Biochemist: One lysine stands out at this site, reaching from a target loop toward two binder aspartates and a phenylalanine. It belongs to a universal stress protein from Trueperella.

The target sequence is: MPIVVPVNQGIDEALTSAIELAQRQDHKLIALLHRPLHEYDQDFVDQEIDALTDQLDAADIAFSIEVRVGEKDLATHISELVTKEKADLVVVSLARKPVNGKLLLGSQIQKLLVECPCSVLVVREKVNV

The starting minibinder, 75 residues long, is: SAYHRMLVRILKRLIAVLQLIIESFEEMGKLSPQDQRDYETAKRLKAELEQLIKNGASDKALFGKIMEVFRIMIQ

Here is the predicted structure of the unmutated complex.
Amino acid sequence: MPIVVPVNQGIDEALTSAIELAQRQDHKLIALLHRPLHEYDQDFVDQEIDALTDQLDAADIAFSIEVRVGEKDLATHISELVTKEKADLVVVSLARKPVNGKLLLGSQIQKLLVECPCSVLVVREKVNV
Amino acid sequence: SAYHRMLVRILKRLIAVLQLIIESFEEMGKLSPQDQRDYETAKRLKAELEQLIKNGASDKALFGKIMEVFRIMIQ
């Protein structure tokens, strides 16, 4: 029954959609903060956790926040978390090129589409499901 | 078979992603020549994946097209 959503810096469409689904279906939301080791700053991560906690509390949903730091890629962390938590859904957004905002199929989304053991919802805008 | 079902699952996931990409291009204004080619390629790939499912294509055909999509769409 849990929904897994990787969280980018700031609010993104995947997180927004996952919150709405969790509210509508009364499902637990598991937010995944993934940071590669070279970008890891504990104080910055703590601030992100605090902000995310406030947002999820305001949404009045059951949630947990999982932090993963290291060289494993995002798709591997998601698939492991899905298996560990017996999640039913992963919500992700497509990557955009920094220069022009064009959507593209990134290697992490490609790997997730192959490996994820549960349903995957890919978004670019709010989804009313 | 389990392998066949896995390939079909991947194709369906790719079709959904290609639809989002196509919609993103259609929301853009004037497309550069490269963006126009990418847009047309995305539409062609989506249609080809849909036809493979409709026609009950072999595992070899499904796998080959999946790999073609990944090769073309990875930047």

Structural biologist: Every structure and outcome here is a computed prediction, and none comes from an experiment. Each trial makes its swaps in the best binder so far, which we call the template.

Biochemist: What does I to L at position 21, in the first helix, do?

Structural biologist: It is predicted to impair binding. Binder I21 only grazes target L94 and L103, yet with leucine the binder cannot be placed reliably. The two side chains are the same size, so branching may matter.

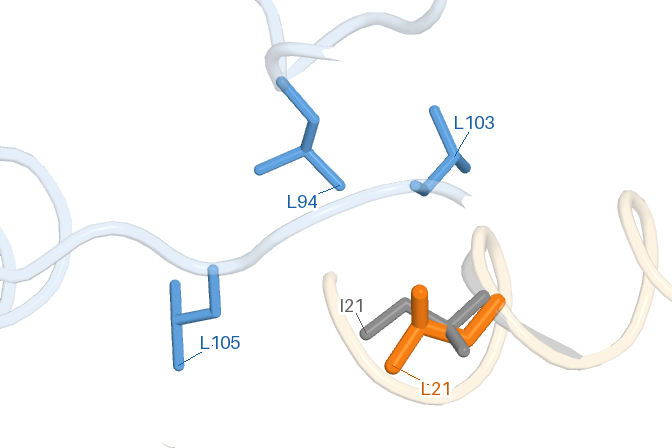
I to L at position 21, with the old side chain gray, the new one orange, and target L94, L103 and L105 blue. Here and below, any dashes link polar atoms that lie close in one sampled model; a bond that most other predictions lack is treated as absent in the text.

Biochemist: And R to I at position 13, in the same helix?

Structural biologist: That scores far below the template. Binder R13 hydrogen-bonds to the backbone of target L113, C116 and C118 and rests against L113. Isoleucine's side chain cannot donate those bonds, probably explaining why no dependable complex emerges.

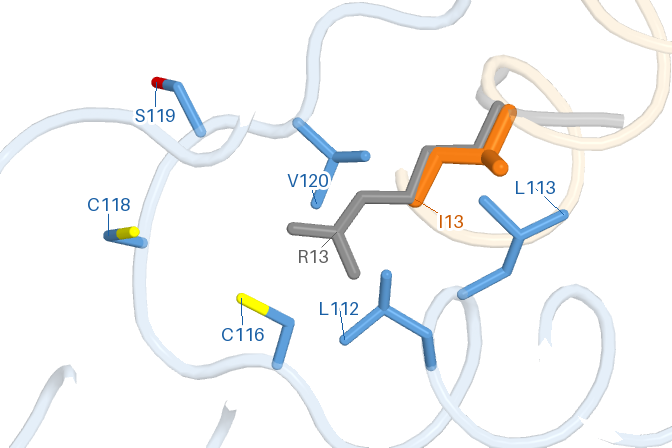
R to I at position 13, overlaid on the template's pose, near target L113, C116 and C118.

Biochemist: What about R to N at position 13?

Structural biologist: It is predicted to be harmful, and the binder's placement is uncertain. Asparagine can donate hydrogen bonds, but is presumably too short to span the backbone groups arginine reaches.

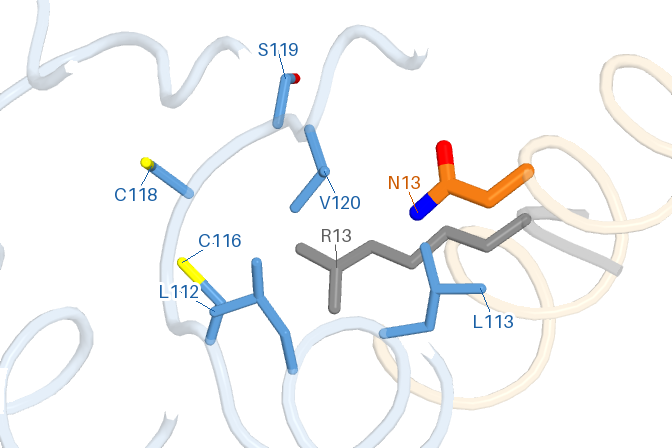
R to N at position 13, near target L113, C116 and C118.

Biochemist: Further along that helix, E to D at position 27?

Structural biologist: The swap is predicted to be harmless, with no gain, so the template stays. Both acids form a salt bridge with target R124, suggesting some freedom in length.

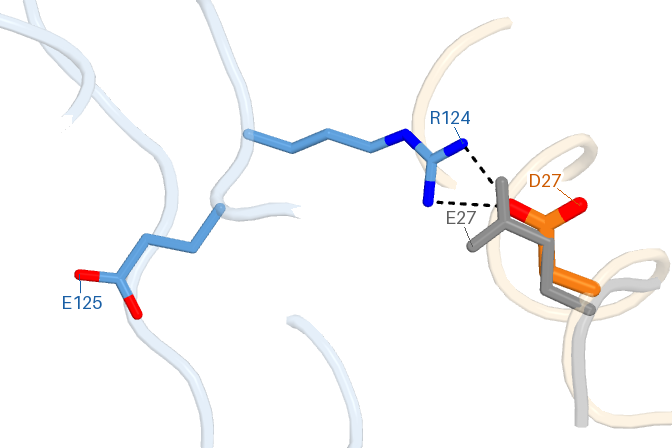
E to D at position 27, beside target R124 and E125.

Biochemist: And E to M at position 27?

Structural biologist: This one scores below the template, with no trustworthy arrangement. Methionine cannot form a salt bridge with target R124. Since aspartate is tolerated, negative charge looks like the useful feature.

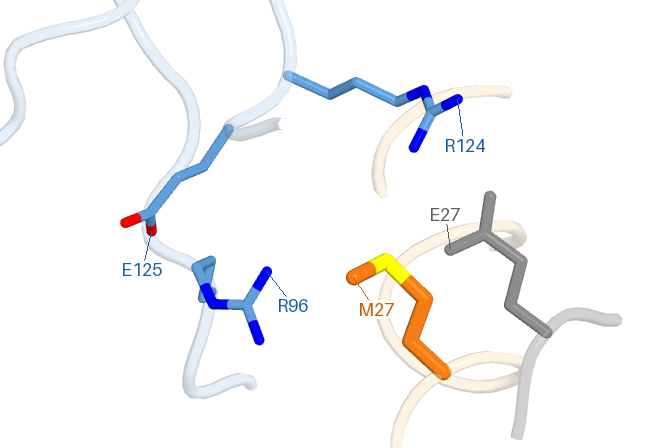
E to M at position 27, beside target R96, R124 and E125.

Biochemist: At the binder's tail, how does Q to W at position 75 fare?

Structural biologist: It is predicted to improve binding and enters the template. Glutamine has no stable partner here, whereas tryptophan lies against target K102 and L104, plausibly covering their hydrocarbon portions with its broad ring.

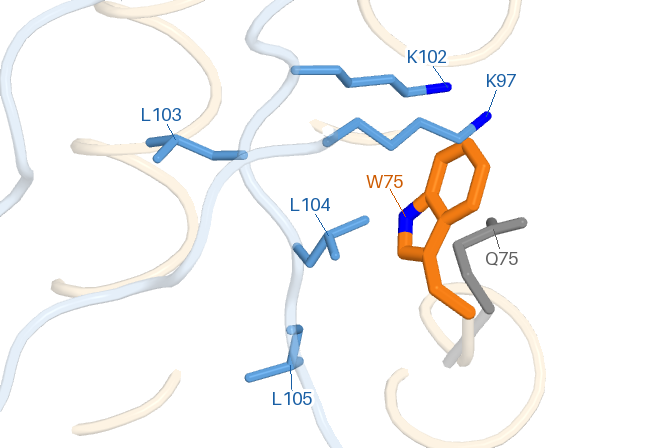
Q to W at position 75, near target K97, K102 and L104.

Biochemist: Take S to Q at position 24 together with D to H at position 35, in the second helix.

Structural biologist: The pair is predicted to impair binding severely, leaving no reliable complex. In the template, binder S24 hydrogen-bonds to target R96 and touches L103, while binder D35 forms a salt bridge with target K102. Crowding, lost charge or both could be responsible.

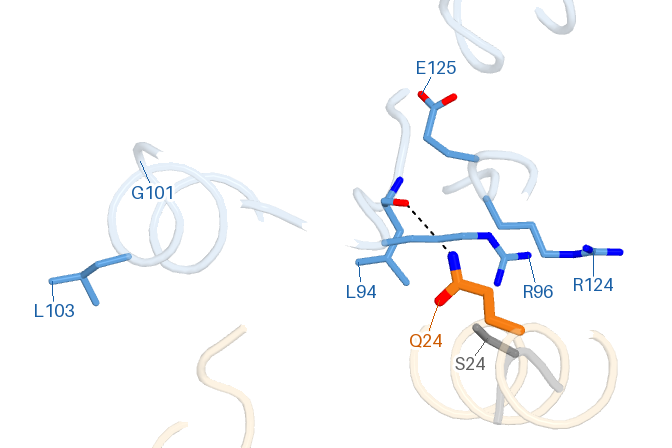
S to Q at position 24, among target R96, L103 and R124.

Biochemist: In the first helix, I to W at position 10 with R to K at position 13?

Structural biologist: Together they score far below the template, and the docking is unresolved. Tryptophan may be too bulky where binder I10 meets target V114. Lysine keeps the charge but probably cannot reproduce arginine's fan of hydrogen bonds. The trial doesn't separate these explanations.

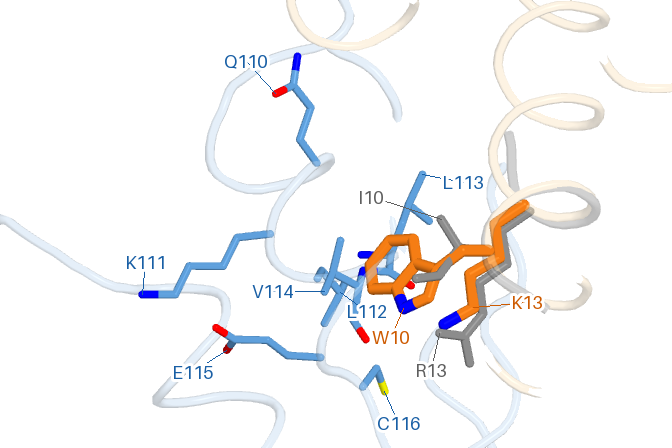
I to W at position 10 and R to K at position 13, overlaid on the template's pose, near target L113, V114 and C116.

Biochemist: What about I to L at position 72, in the third helix?

Structural biologist: It is predicted to be helpful and is kept. Neither residue holds a contact with the target, so the interface doesn't explain the gain.

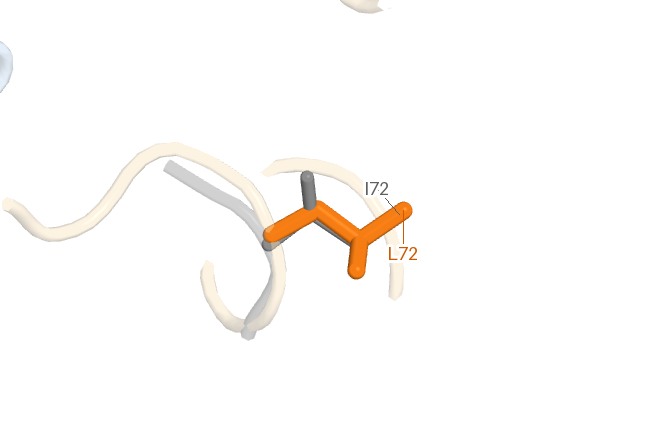
I to L at position 72, with no target residue near enough to draw.

Biochemist: In the tail, I to N at position 74?

Structural biologist: It scores about level with the template, which stays. Binder I74 leans on target Q110, while asparagine finds no lasting partner, and binder W75 loses target L104. Those contacts appear dispensable.

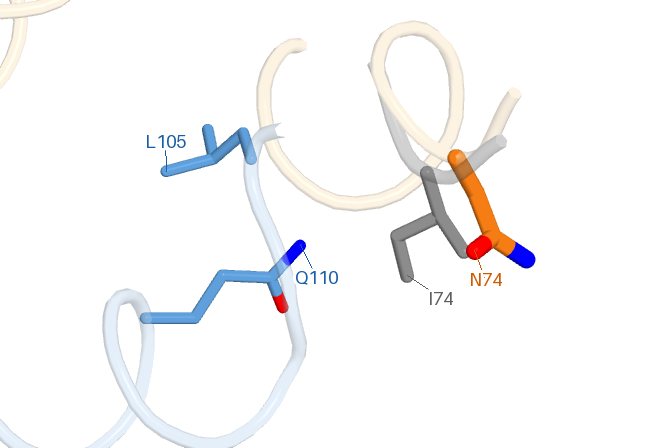
I to N at position 74, near target L105 and Q110.

Biochemist: What does D to N at position 35 do?

Structural biologist: Here it is predicted to be very harmful. Binder D35 hydrogen-bonds to target N100 and pairs with K102; with the neutral amide, no convincing complex forms. This template seems to depend on that charge.

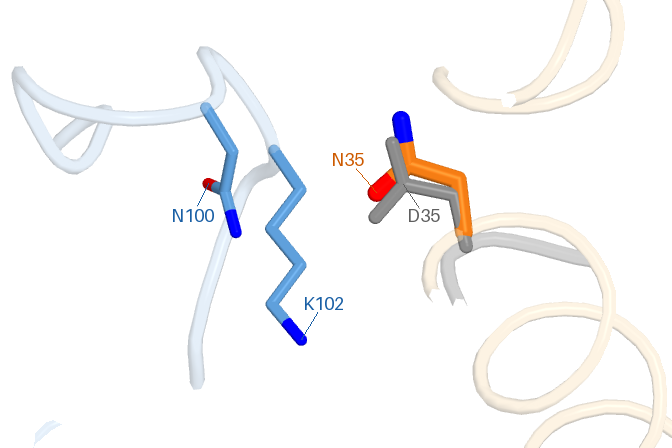
D to N at position 35, beside target N100 and K102.

Biochemist: And I to T at position 10 with W to Q at position 75?

Structural biologist: That scores below the template. Binder T10 only brushes target V114. Binder Q75 gives up tryptophan's packing against target K102 and L104 and its hydrogen bond to the L103 backbone. Binder R9 gains a bond to the target's V114 backbone, but binder L20 loses target V123. Looser packing may explain the drop.

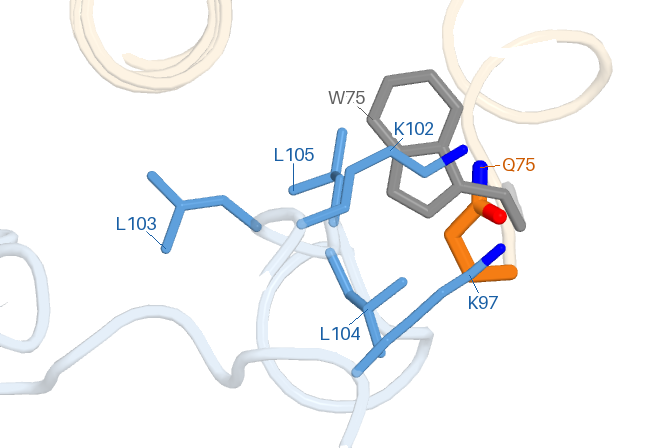
W to Q at position 75, near target K102, L103 and L104.

Biochemist: In the third helix, D to P at position 59?

Structural biologist: Proline is predicted to impair binding. Neither residue steadily touches the target, but binder M73 loses its contact with target L105. Proline might shift the helix, an indirect explanation at best.

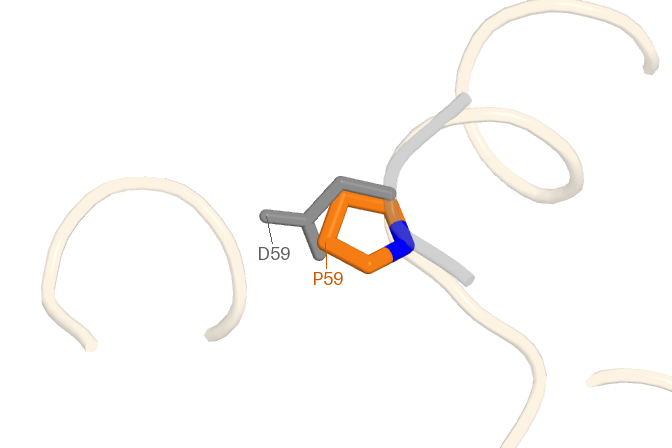
D to P at position 59, with no target residue near enough to draw.

Biochemist: Back in the first helix, V to F at position 17?

Structural biologist: It falls far below the template, with no credible placement. Binder V17 nestles against target L94 and V122, a hydrophobic spot that probably lacks room for a ring.

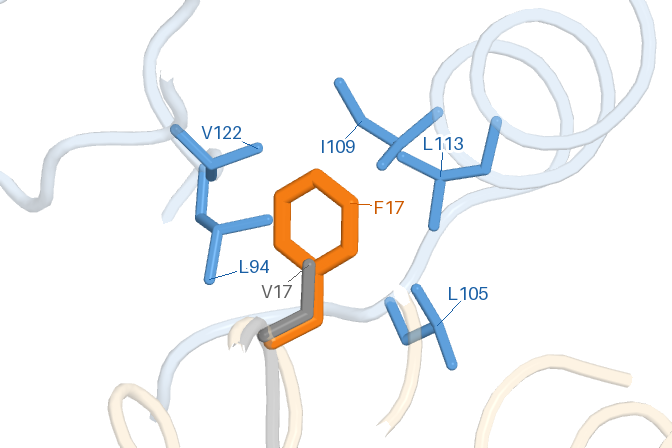
V to F at position 17, overlaid on the template's pose, among target L94, L105 and V122.

Biochemist: How about I to L at position 21 with D to N at position 35?

Structural biologist: The combination is predicted to be strongly harmful, and its geometry is uncertain. It alters binder I21's light touch on target L94, L103 and L105 and removes a charge facing target K102. Each swap is unfavorable alone, so both may contribute.

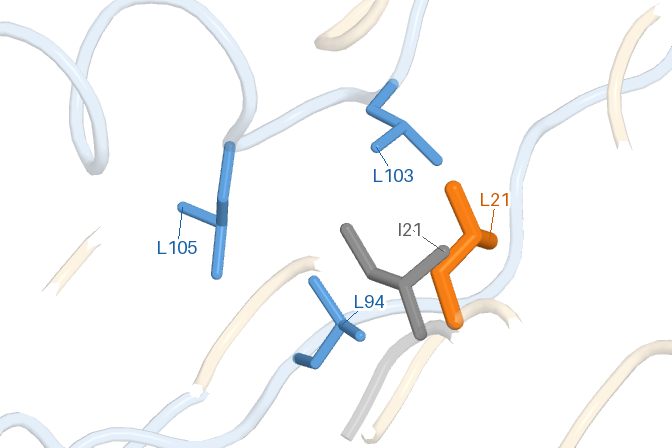
I to L at position 21, near target L94, L103 and L105.

Biochemist: And D to K at position 35 with F to L at position 70, in the third helix?

Structural biologist: They are predicted to impair binding greatly, with no settled complex. Lysine could repel target K102, and leucine offers less surface than binder F70, which covers target Q110 and V114. Neither can be blamed individually.

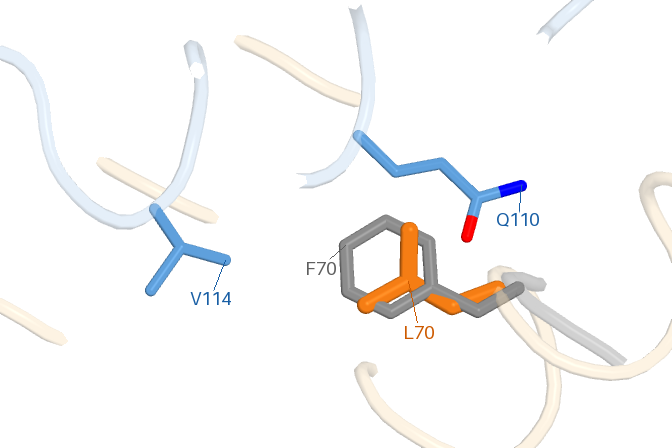
F to L at position 70, overlaid on the template's pose, beside target Q110 and V114.

Biochemist: What of I to T at position 10 with I to N at position 74?

Structural biologist: This pair scores above the template and replaces it. Binder T10 keeps the packing against target V114, and binder R9 gains a hydrogen bond to that residue's backbone. Position 74 loses target Q110, and binder W75 loses target L104. Since N74 alone makes little difference, threonine seems helpful in its company, perhaps by letting binder R9 approach.

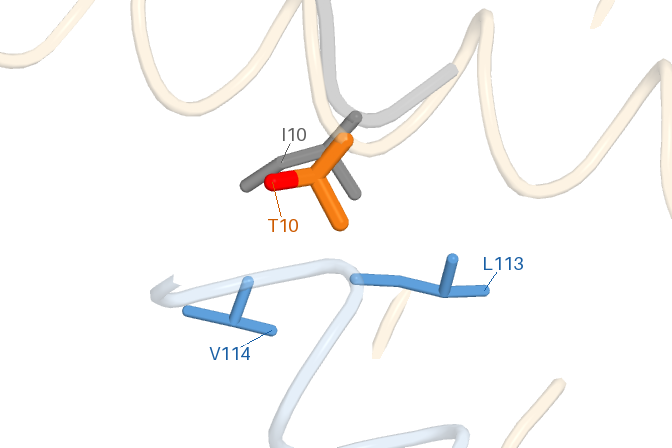
I to T at position 10, beside target L113 and V114.

Biochemist: And D to N at position 35 with W to Q at position 75?

Structural biologist: Together they are predicted to improve binding, and both are kept. Binder N35 trades the salt bridge with target K102 for a hydrogen bond to the N100 backbone. Tryptophan's contacts with target K97, K102 and L103 give way to a bond from binder Q75's backbone to target K102.

Binder V17, I21 and S24 gain packing against target L105, L94 and R124 respectively, while binder M73 loses its packing against target L105. Both swaps appear in unfavorable trials on an earlier template, so their effect seems to depend on context, possibly through a closer seating of the first helix.

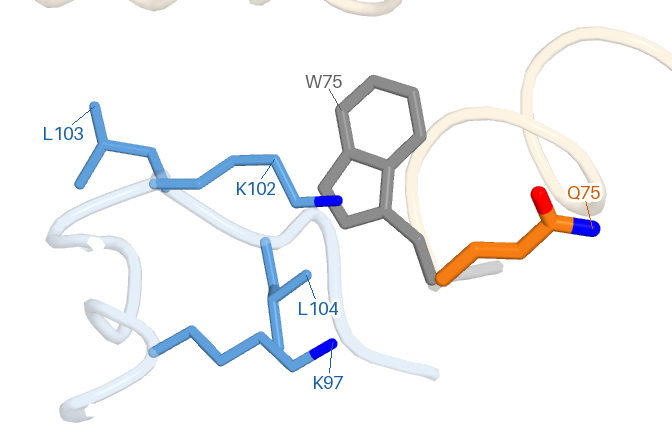
W to Q at position 75, near target K97, K102 and L103.

Biochemist: Which design ranks best overall?

Structural biologist: That one, which scores far above the start and differs from it by T10, N35, L72 and N74.

Its sequence is: SAYHRMLVRTLKRLIAVLQLIIESFEEMGKLSPQNQRDYETAKRLKAELEQLIKNGASDKALFGKIMEVFRLMNQ

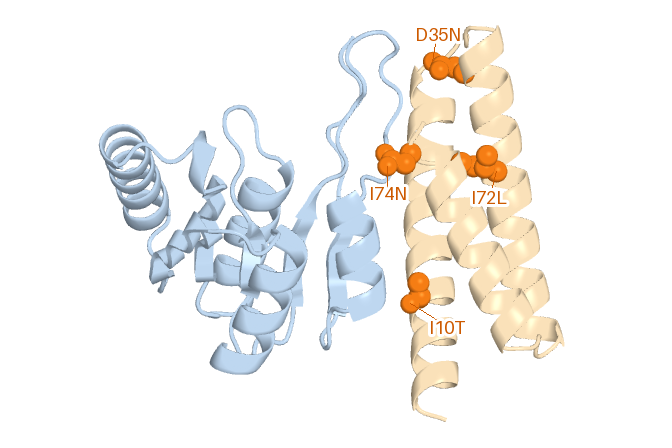
The whole final complex, with the target pale blue, the binder pale orange and side chains that differ from the start as orange spheres.

Biochemist: So what does this target want from a binder?

Structural biologist: The predictions favor a first helix with arginine at 13 to bond the backbone of target L113, C116 and C118, and either acid at 27 for target R124. Between them, binder V17, L20 and I21 cover hydrophobic target residues including L94, L103 and V122, with a small serine at 24. Binder T10 is favored alongside N74.

The target's K102 loop is met by binder F25, D38 and position 35, while binder F70 covers target Q110 and V114, though F25, D38 and F70 are never varied alone. Position 35 prefers aspartate and 75 tryptophan on earlier templates; asparagine with glutamine is favored only in the final combination.

The predictions argue against replacing binder R13, and against phenylalanine at 17, leucine at 21, methionine at 27 and proline at 59.